Fitting a Minibinder to a DUF4158 Domain

A small hydrophobic surface bordered by charges poses two chemical problems. A binder must cover the nonpolar side chains closely, and it must accommodate the polar groups around them, which are costly to remove from water. The site on this DUF4158 domain-containing protein from Chloroflexota was of that kind, with leucine, valine and tyrosine lying among histidine, lysine and acidic residues. All structures and outcomes described here were computed, not measured.

The target sequence was: MSESAFSHEELLRDAKFKPEDIAEIHQRRRDNNRLGFAYQLAFVRLTNRLPAQQPLEILDELLTYVAVQLDIPGPAIAEYQQRRQTIVEHGGAVVDYLGLRSFGEGEIQADIYGRFREVP

The starting 72-residue minibinder was: MTYEEKFEKFKEEFKKNEKEIVEMYKKLKKKKGGERMFVEYVAKYFGLDEDDDDAFLLVVLYLIEMKKEKGL

The two are predicted to dock like this:
């Protein structure tokens, strides 16, 4: 399939990292972990859901944009795919970072699964 | 010049210079960080400020499209 999954405007709005995002991504020390976390962050912002975790759902265009922003080779994602527990943990960390684990433990699945809500 | 005007100029210049740009990508993709280097190269080639988010994304979208079209 040659059609793009996301528009220019969507990518700029939701997948371009701000300095605070970069700081959060850099809490991981290794390139594969940085790339994987950042990819999940961008994915969640764009789609209002987590990517499938096992194997990690890959959108090649998004991965390329994320990888170039971070100056990390996209193929490092293959190493990340081998780290099943890390992928799951990073999904949770993305949700926490975005403020989507807001207030009741039971609320998180509905917000992640459906669409994100503004969190005060 | 608006970014929409810059984007149309970018598309026109891409066609005029396609062979040189594709050959640079083939060289750079072999290197660690080569896609970022390619984005920087293209931005410089077209006189775009890579620190401008719109310009940066335009070049990345160009990279993505070029890879699809050329089977890279």
């Amino acid at each position: 399939m040659s059609e793009s999954a996301f528009s220019h405007e969507e990518l700029l709005r939701d997948a371009k990292f701000k300095p605070e995002d970069i700081a959060e991504i850099h809490q991981r020390r290794r390139d594969n972990n940085r790339l994987g976390f950042a990819y999940q962050l961008a994915f969640v912002r764009l789609t209002n859901r987590l990517p499938a975790q096992q194997p990690l759902e890959i959108l090649d265009e998004l991965l390329t944009y994320v990888a170039v922003q971070l100056d990390i080779p996209g193929p490092a994602i293959a190493e990340y795919q081998q780290r099943r527990q890390t992928i799951v943990e990073h999904g949770g960390a993305v949700v926490d970072y975005l403020g989507l684990r807001s207030f009741g433990e039971g609320e998180i699945q509905a917000d992640i699964y459906g669409r994100f809500r503004e969190v005060p | 010049m608006t970014y929409e005007e810059k984007f149309e100029k970018f598309k026109e210049e891409f066609k005029k210079n396609e062979k040189e740009i594709v050959e640079m990508y083939k060289k750079l993709k072999k290197k660690k960080g080569g896609e970022r280097m390619f984005v920087e190269y293209v931005a410089k080639y077209f006189g775009l400020d890579e620190d401008d988010d719109d310009a940066f994304l335009l070049v990345v979208l160009y990279l993505i499209e070029m890879k699809k079209e050329k089977g890279l």

Binder helix 3 supplied most of the initial interface. Its F56, L57 and V60 lay against target Y65, with L57 also reaching target H8, L11 and L12. On either side, binder D53 and K68 formed salt bridges with target K16 and E61. From binder helix 2, R36 and V39 met target V68. Each mutant was compared with the reference, the best design up to that point.

With E35L/R36Y/K68L, the complex was predicted to form less readily. No reliable pose emerged. Binder R36 had hydrogen-bonded to the backbone of target V68 and Q69, and K68 had paired with target E61, while E35 had only grazed the site. Trading three charges for largely nonpolar groups may have sacrificed those polar links.

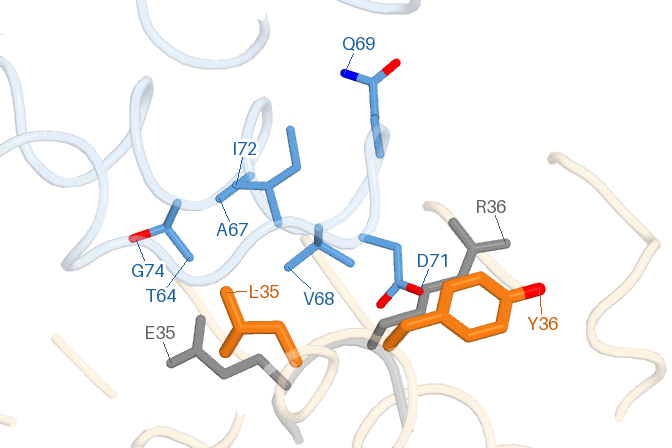
R36Y and E35L near target T64, V68, Q69 and D71, with old side chains in gray, new ones in orange and target residues in blue. These views use one predicted model apiece and draw its polar contacts as dashes; a bond that most other predictions lack is treated as absent in the text.

Y3L/F56Q weakened predicted affinity. The mutant could not be placed with confidence. Binder Y3, in helix 1, had no steady contact then, but F56 had covered target Y65 and V68, a nonpolar surface that a glutamine amide would probably suit poorly.

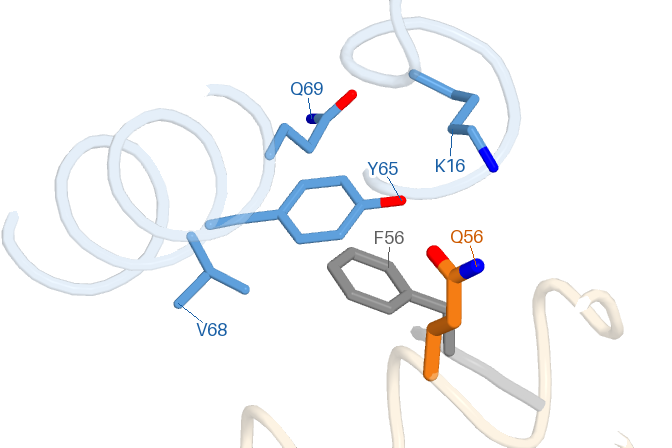
F56Q beside target Y65, V68 and Q69.

Modelling V39S/D54L suggested poorer binding. Its pose was also uncertain. Binder V39 had rested on target V68, and serine offered less hydrocarbon to bury there. D54 had merely brushed target H8 and L12, so its part in the result was unclear.

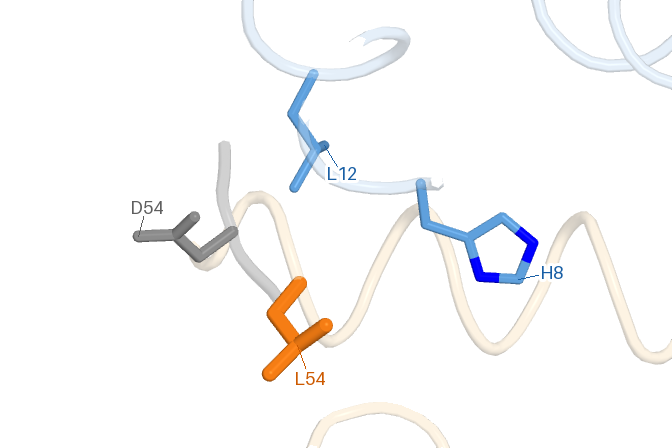
D54L beside target H8 and L12.

Upon the edits D53N/F56Y, the modelled complex formed less readily. No dependable arrangement was found. Asparagine removed the charge that had paired with target K16, and tyrosine added a hydroxyl to the ring facing target Y65 and V68. Either small change could have been responsible.

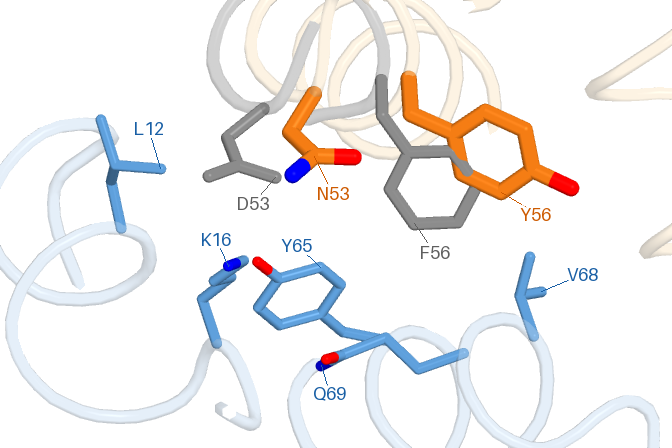
D53N and F56Y, laid onto the reference pose, near target K16, Y65 and V68.

R36Y/D53N/K70L lowered the expected affinity. The docking geometry was unresolved. Binder K70 had made no lasting contact, so the likelier causes were the loss of arginine's hydrogen bonds to the target backbone or of the aspartate's charge near target K16.

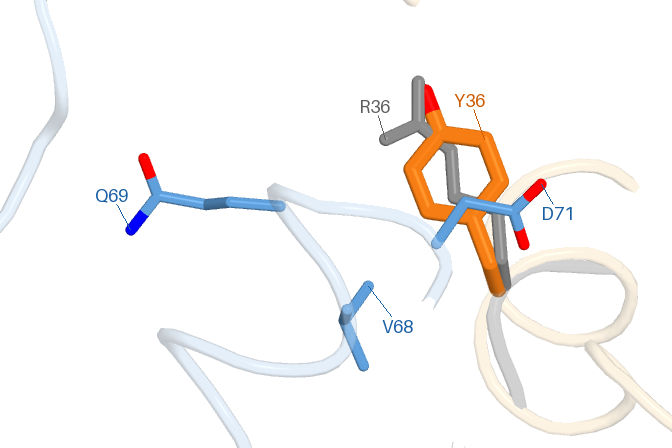
R36Y, laid onto the reference pose, near target V68, Q69 and D71.

For V39L/K68Q, the calculation suggested much poorer binding. It gave no trustworthy pose. Leucine may have been a poor fit where valine had met target V68, and neutral glutamine could not preserve the salt bridge to target E61.

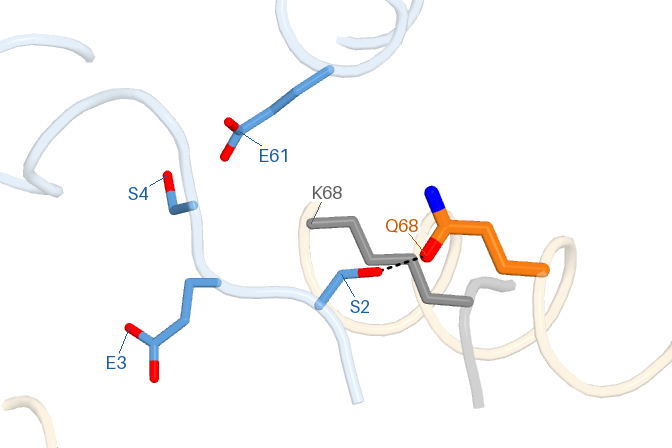
K68Q near target S2 and E61.

With F7Y/G33H, the complex was predicted to form more readily, and this mutant became the reference. Binder G33, in the loop before helix 2, had scarcely reached target D71 and P73. Histidine lay against D71 and hydrogen-bonded to it, giving the acidic residue a polar partner. In helix 1, the new Y7 touched target M1, whereas phenylalanine had held no steady contact. Either addition could have helped.

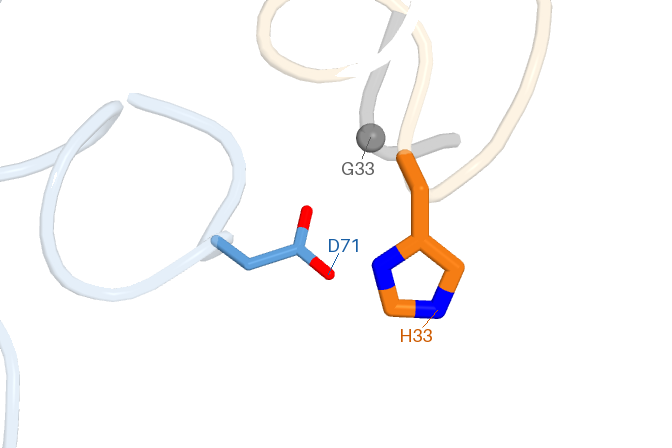
G33H beside target D71.

M37A/Y45K/L58I greatly improved predicted affinity, and all three edits were carried forward. None of the new side chains held a steady target contact. Of the old ones, only L58 had even skimmed the target, at H8. The gains appeared elsewhere, as binder Y7 settled against target H8 and binder K32 and H33 reached target P73. The edits may have adjusted how the binder's helices sat together, although the contacts did not establish a cause.

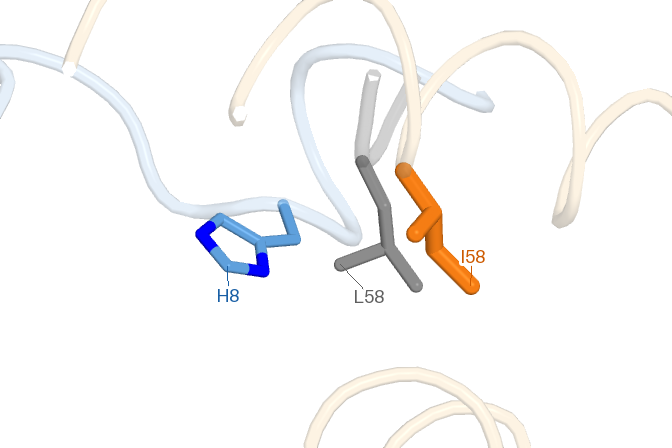
L58I near target H8.

Modelling E35V/I64H suggested poorer binding. Binder V35 now packed against target V68, and H64 added target D60 to the E61 and T64 contacts that isoleucine had made. However, the binder's loop lost its hold on target P73 and its hydrogen bond to the backbone of target D71. New contacts in one region apparently did not repay losses in another.

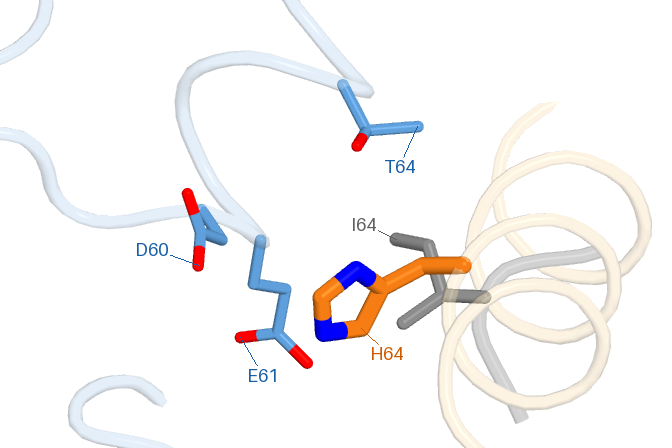
I64H beside target D60, E61 and T64.

Upon the edits D53Y/L57M/I64E, the modelled complex formed far less readily. Tyrosine touched target K16 and Q69 but gave up the salt bridge, and methionine kept leucine's contacts except for target H8. Binder E64 hydrogen-bonded to target T64, yet brought a negative charge close to target D60, a plausible source of repulsion. Hydrogen bonds from binder Y3 to target H8 and from binder R36 to the backbone of target Q69 also disappeared.

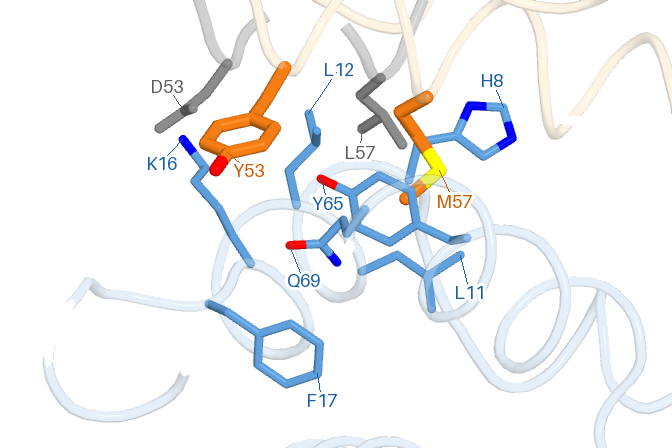
L57M and D53Y among target H8, L11, L12, K16, Y65 and Q69.

H33Q/V60I sharply weakened predicted affinity. Glutamine retained none of histidine's contacts with target D71 and P73. Isoleucine still met target Y65 and V68, but binder Y3 lost its hydrogen bond to target H8 and Y7 left that residue. The extra bulk at binder position 60 may have shifted the fit, though its effect could not be separated from that of the loop edit.

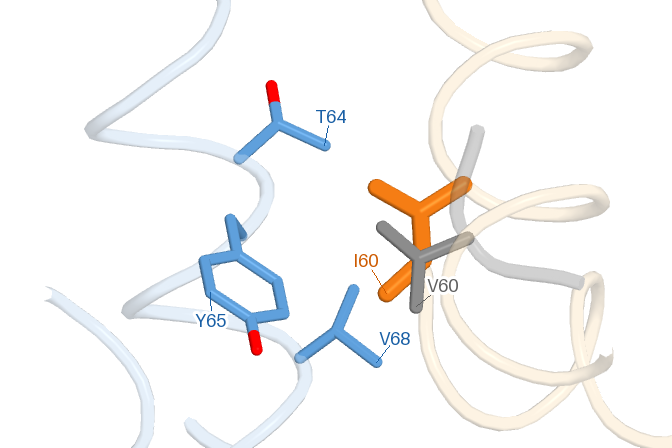
V60I against target T64, Y65 and V68.

For Y3V/D53Q, the calculation suggested much poorer binding. In the reference, binder Y3 hydrogen-bonded to target H8 and packed against both H8 and L12. The shorter valine reached neither. Glutamine touched target L12 and K16 but formed no salt bridge, so two polar links were lost together.

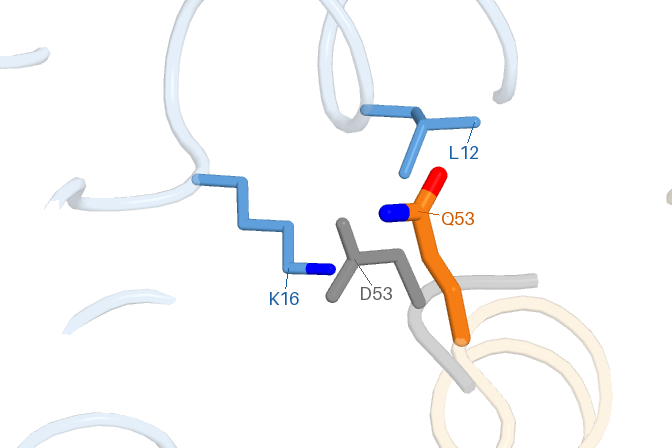
D53Q beside target L12 and K16.

With Y7R/E65D, the complex was predicted to form far less readily. Binder Y7 had rested on target H8, whereas arginine only brushed target M1. Binder Y3 also lost its hydrogen bond to H8 and its contact with target L12. Position 65 of the binder went from no steady contact to a marginal one, so disruption of the aromatic pair seemed the likelier explanation.

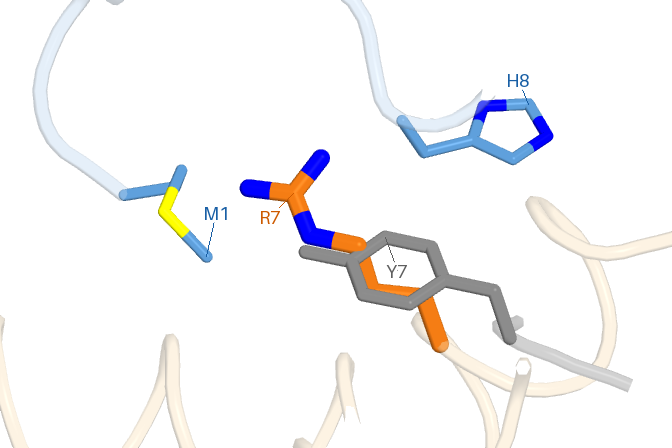
Y7R near target M1 and H8.

E35F/V60R/I64M greatly reduced the expected affinity. No credible pose was obtained. All three side chains grew, and arginine introduced a charge where valine had covered target Y65 and V68. Crowding and charge burial were both possible causes.

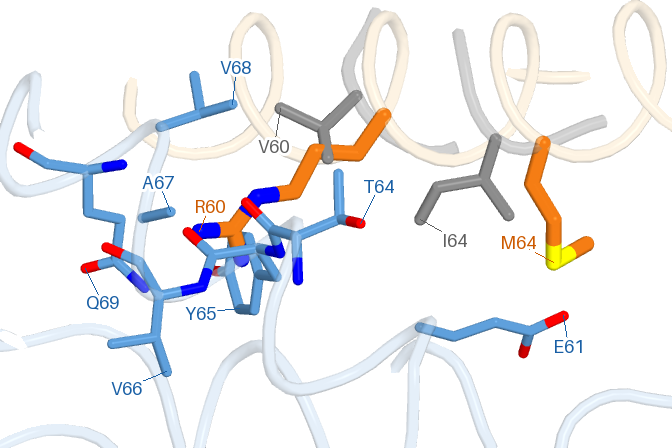
V60R and I64M, laid onto the reference pose, near target E61, T64, Y65 and V68.

Modelling E35F/I64L suggested much poorer binding. The placement remained uncertain even with binder V60 intact. Phenylalanine may have crowded target T64 and V68, or leucine, which branches farther from the backbone than isoleucine, may have fitted poorly against target E61 and T64.

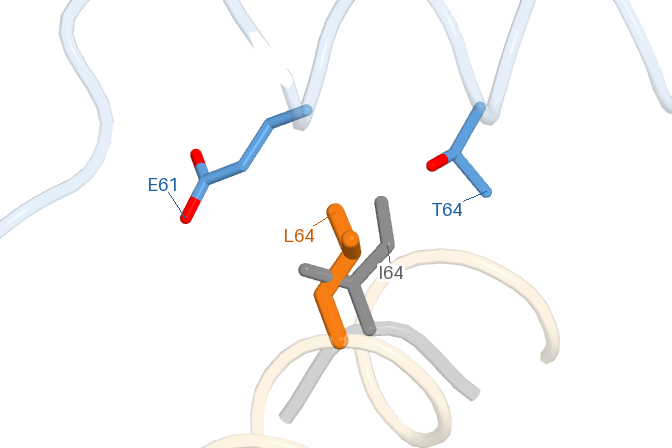
I64L, laid onto the reference pose, beside target E61 and T64.

Upon the edits V60T/I64G/K68W, the modelled complex formed far less readily. It had no well-defined pose. Threonine put a hydroxyl into a nonpolar contact, glycine removed the side chain facing target E61 and T64, and tryptophan abolished the salt bridge to E61. Glycine also tends to destabilize helices, which may have added to the cost.

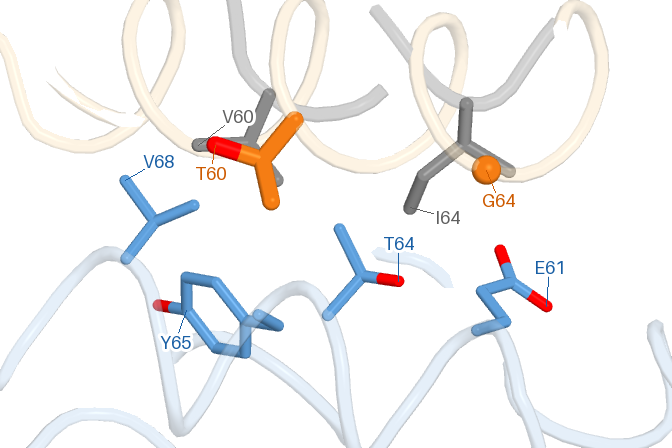
V60T and I64G near target E61, T64, Y65 and V68.

Y3F/D54V left predicted affinity about the same, and the reference was retained. Phenylalanine stayed against target H8 without the hydrogen bond or the contact with target L12, and valine skimmed L12 as aspartate had. Binder Y7 left H8, and the loop left target P73. The tolerance of these losses suggested that the ring at binder position 3 mattered more than its hydroxyl.

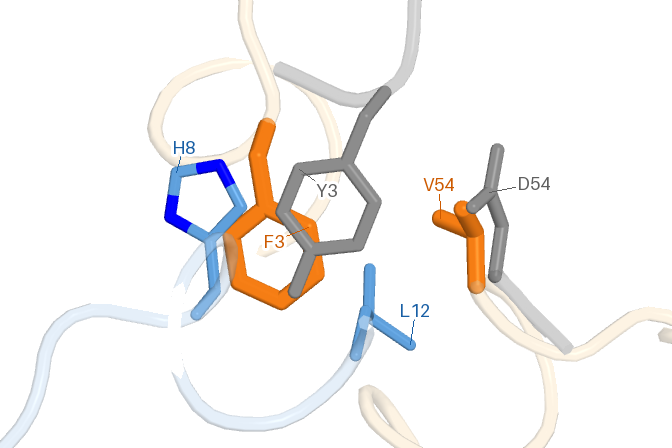
Y3F and D54V near target H8 and L12.

For H33Y/D53P/L61M, the calculation suggested essentially unchanged binding, so these edits were not kept. Methionine replaced leucine against target H8. Tyrosine lost histidine's contacts with target D71 and P73, and proline touched target K16 without a salt bridge. Neither polar link was therefore indispensable in this combination. Proline often suits the beginning of a helix and might have compensated, but the contacts did not show this.

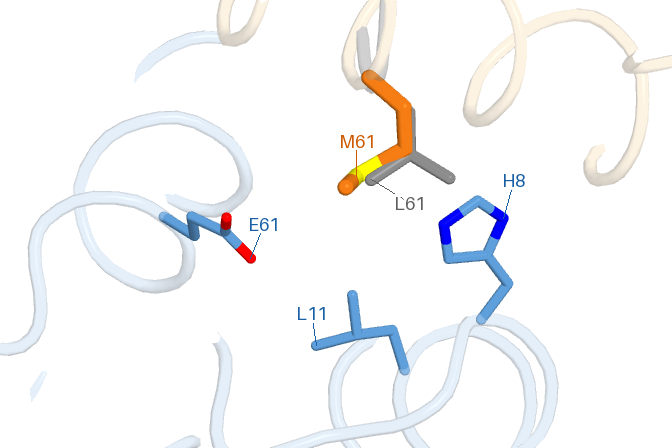
L61M beside target H8, L11 and E61.

With D54E/I64V, the complex was predicted to form more readily, and both edits were kept. Binder E54 barely reached target L12, like the aspartate before it. Valine preserved the contacts with target E61 and T64 using one carbon fewer, and binder L61 gained a contact with E61, although binder Y3 left target L12 and the loop left target P73. A compact branched side chain may have let helix 3 sit more comfortably, but the two edits were not tested separately.

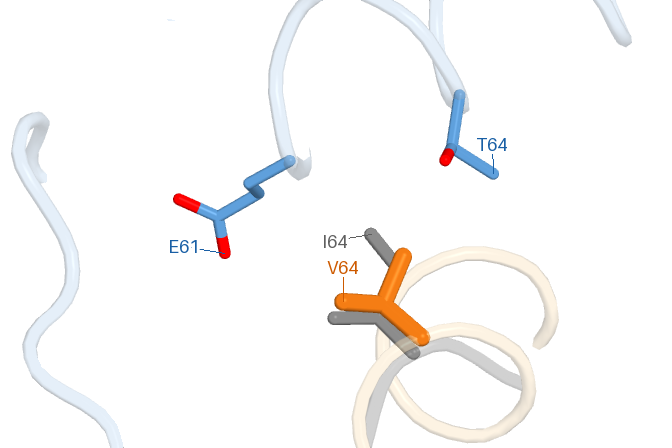
I64V against target E61 and T64.

The best design thus carried F7Y/G33H/M37A/Y45K/D54E/L58I/I64V. It had a confidently modelled interface and was predicted to bind far better than the starting design.

Its sequence was: MTYEEKYEKFKEEFKKNEKEIVEMYKKLKKKKHGERAFVEYVAKKFGLDEDDDEAFLIVVLYLVEMKKEKGL

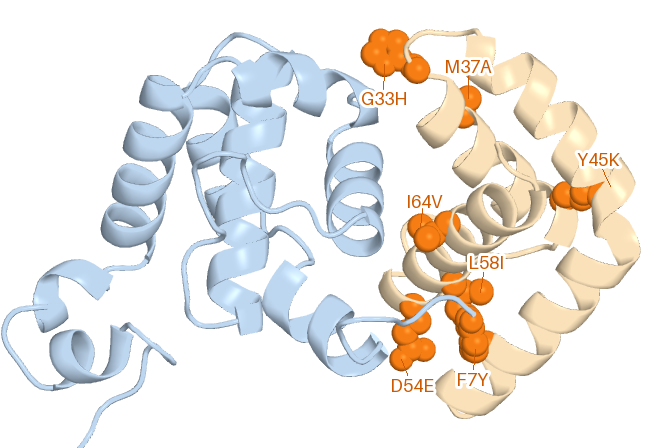
The final complex, with the target in pale blue, the binder in pale orange and side chains that differ from the start as orange spheres.

Taken together, the predictions favored a closely fitted nonpolar center. Binder F56, L57 and V60 covered target Y65, with L57 extending to target L11 and L12, and V39 helping to cover target V68. Target H8 was met by binder L57 and L61 and by aromatic rings at positions 3 and 7. Against target E61 and T64, the favored design placed a small, branched valine at binder position 64.

At the rim, the predictions favored polar partners: binder R36 for the backbone of target V68 and Q69, H33 for target D71, and D53 for target K16, although the latter two could be replaced in one combination. Binder K68 was also retained, ending with a hydrogen bond to target S2 in place of its earlier salt bridge. Because edits always came in groups, the cautions apply to patterns more than to single residues. The predictions disfavored mutants with polar groups at binder positions 39, 56 or 60, extra bulk at 39 or 60, hydrophobic replacements at 35, 36 or 68, no aromatic ring at 3 or 7, or an acidic side chain beside target D60.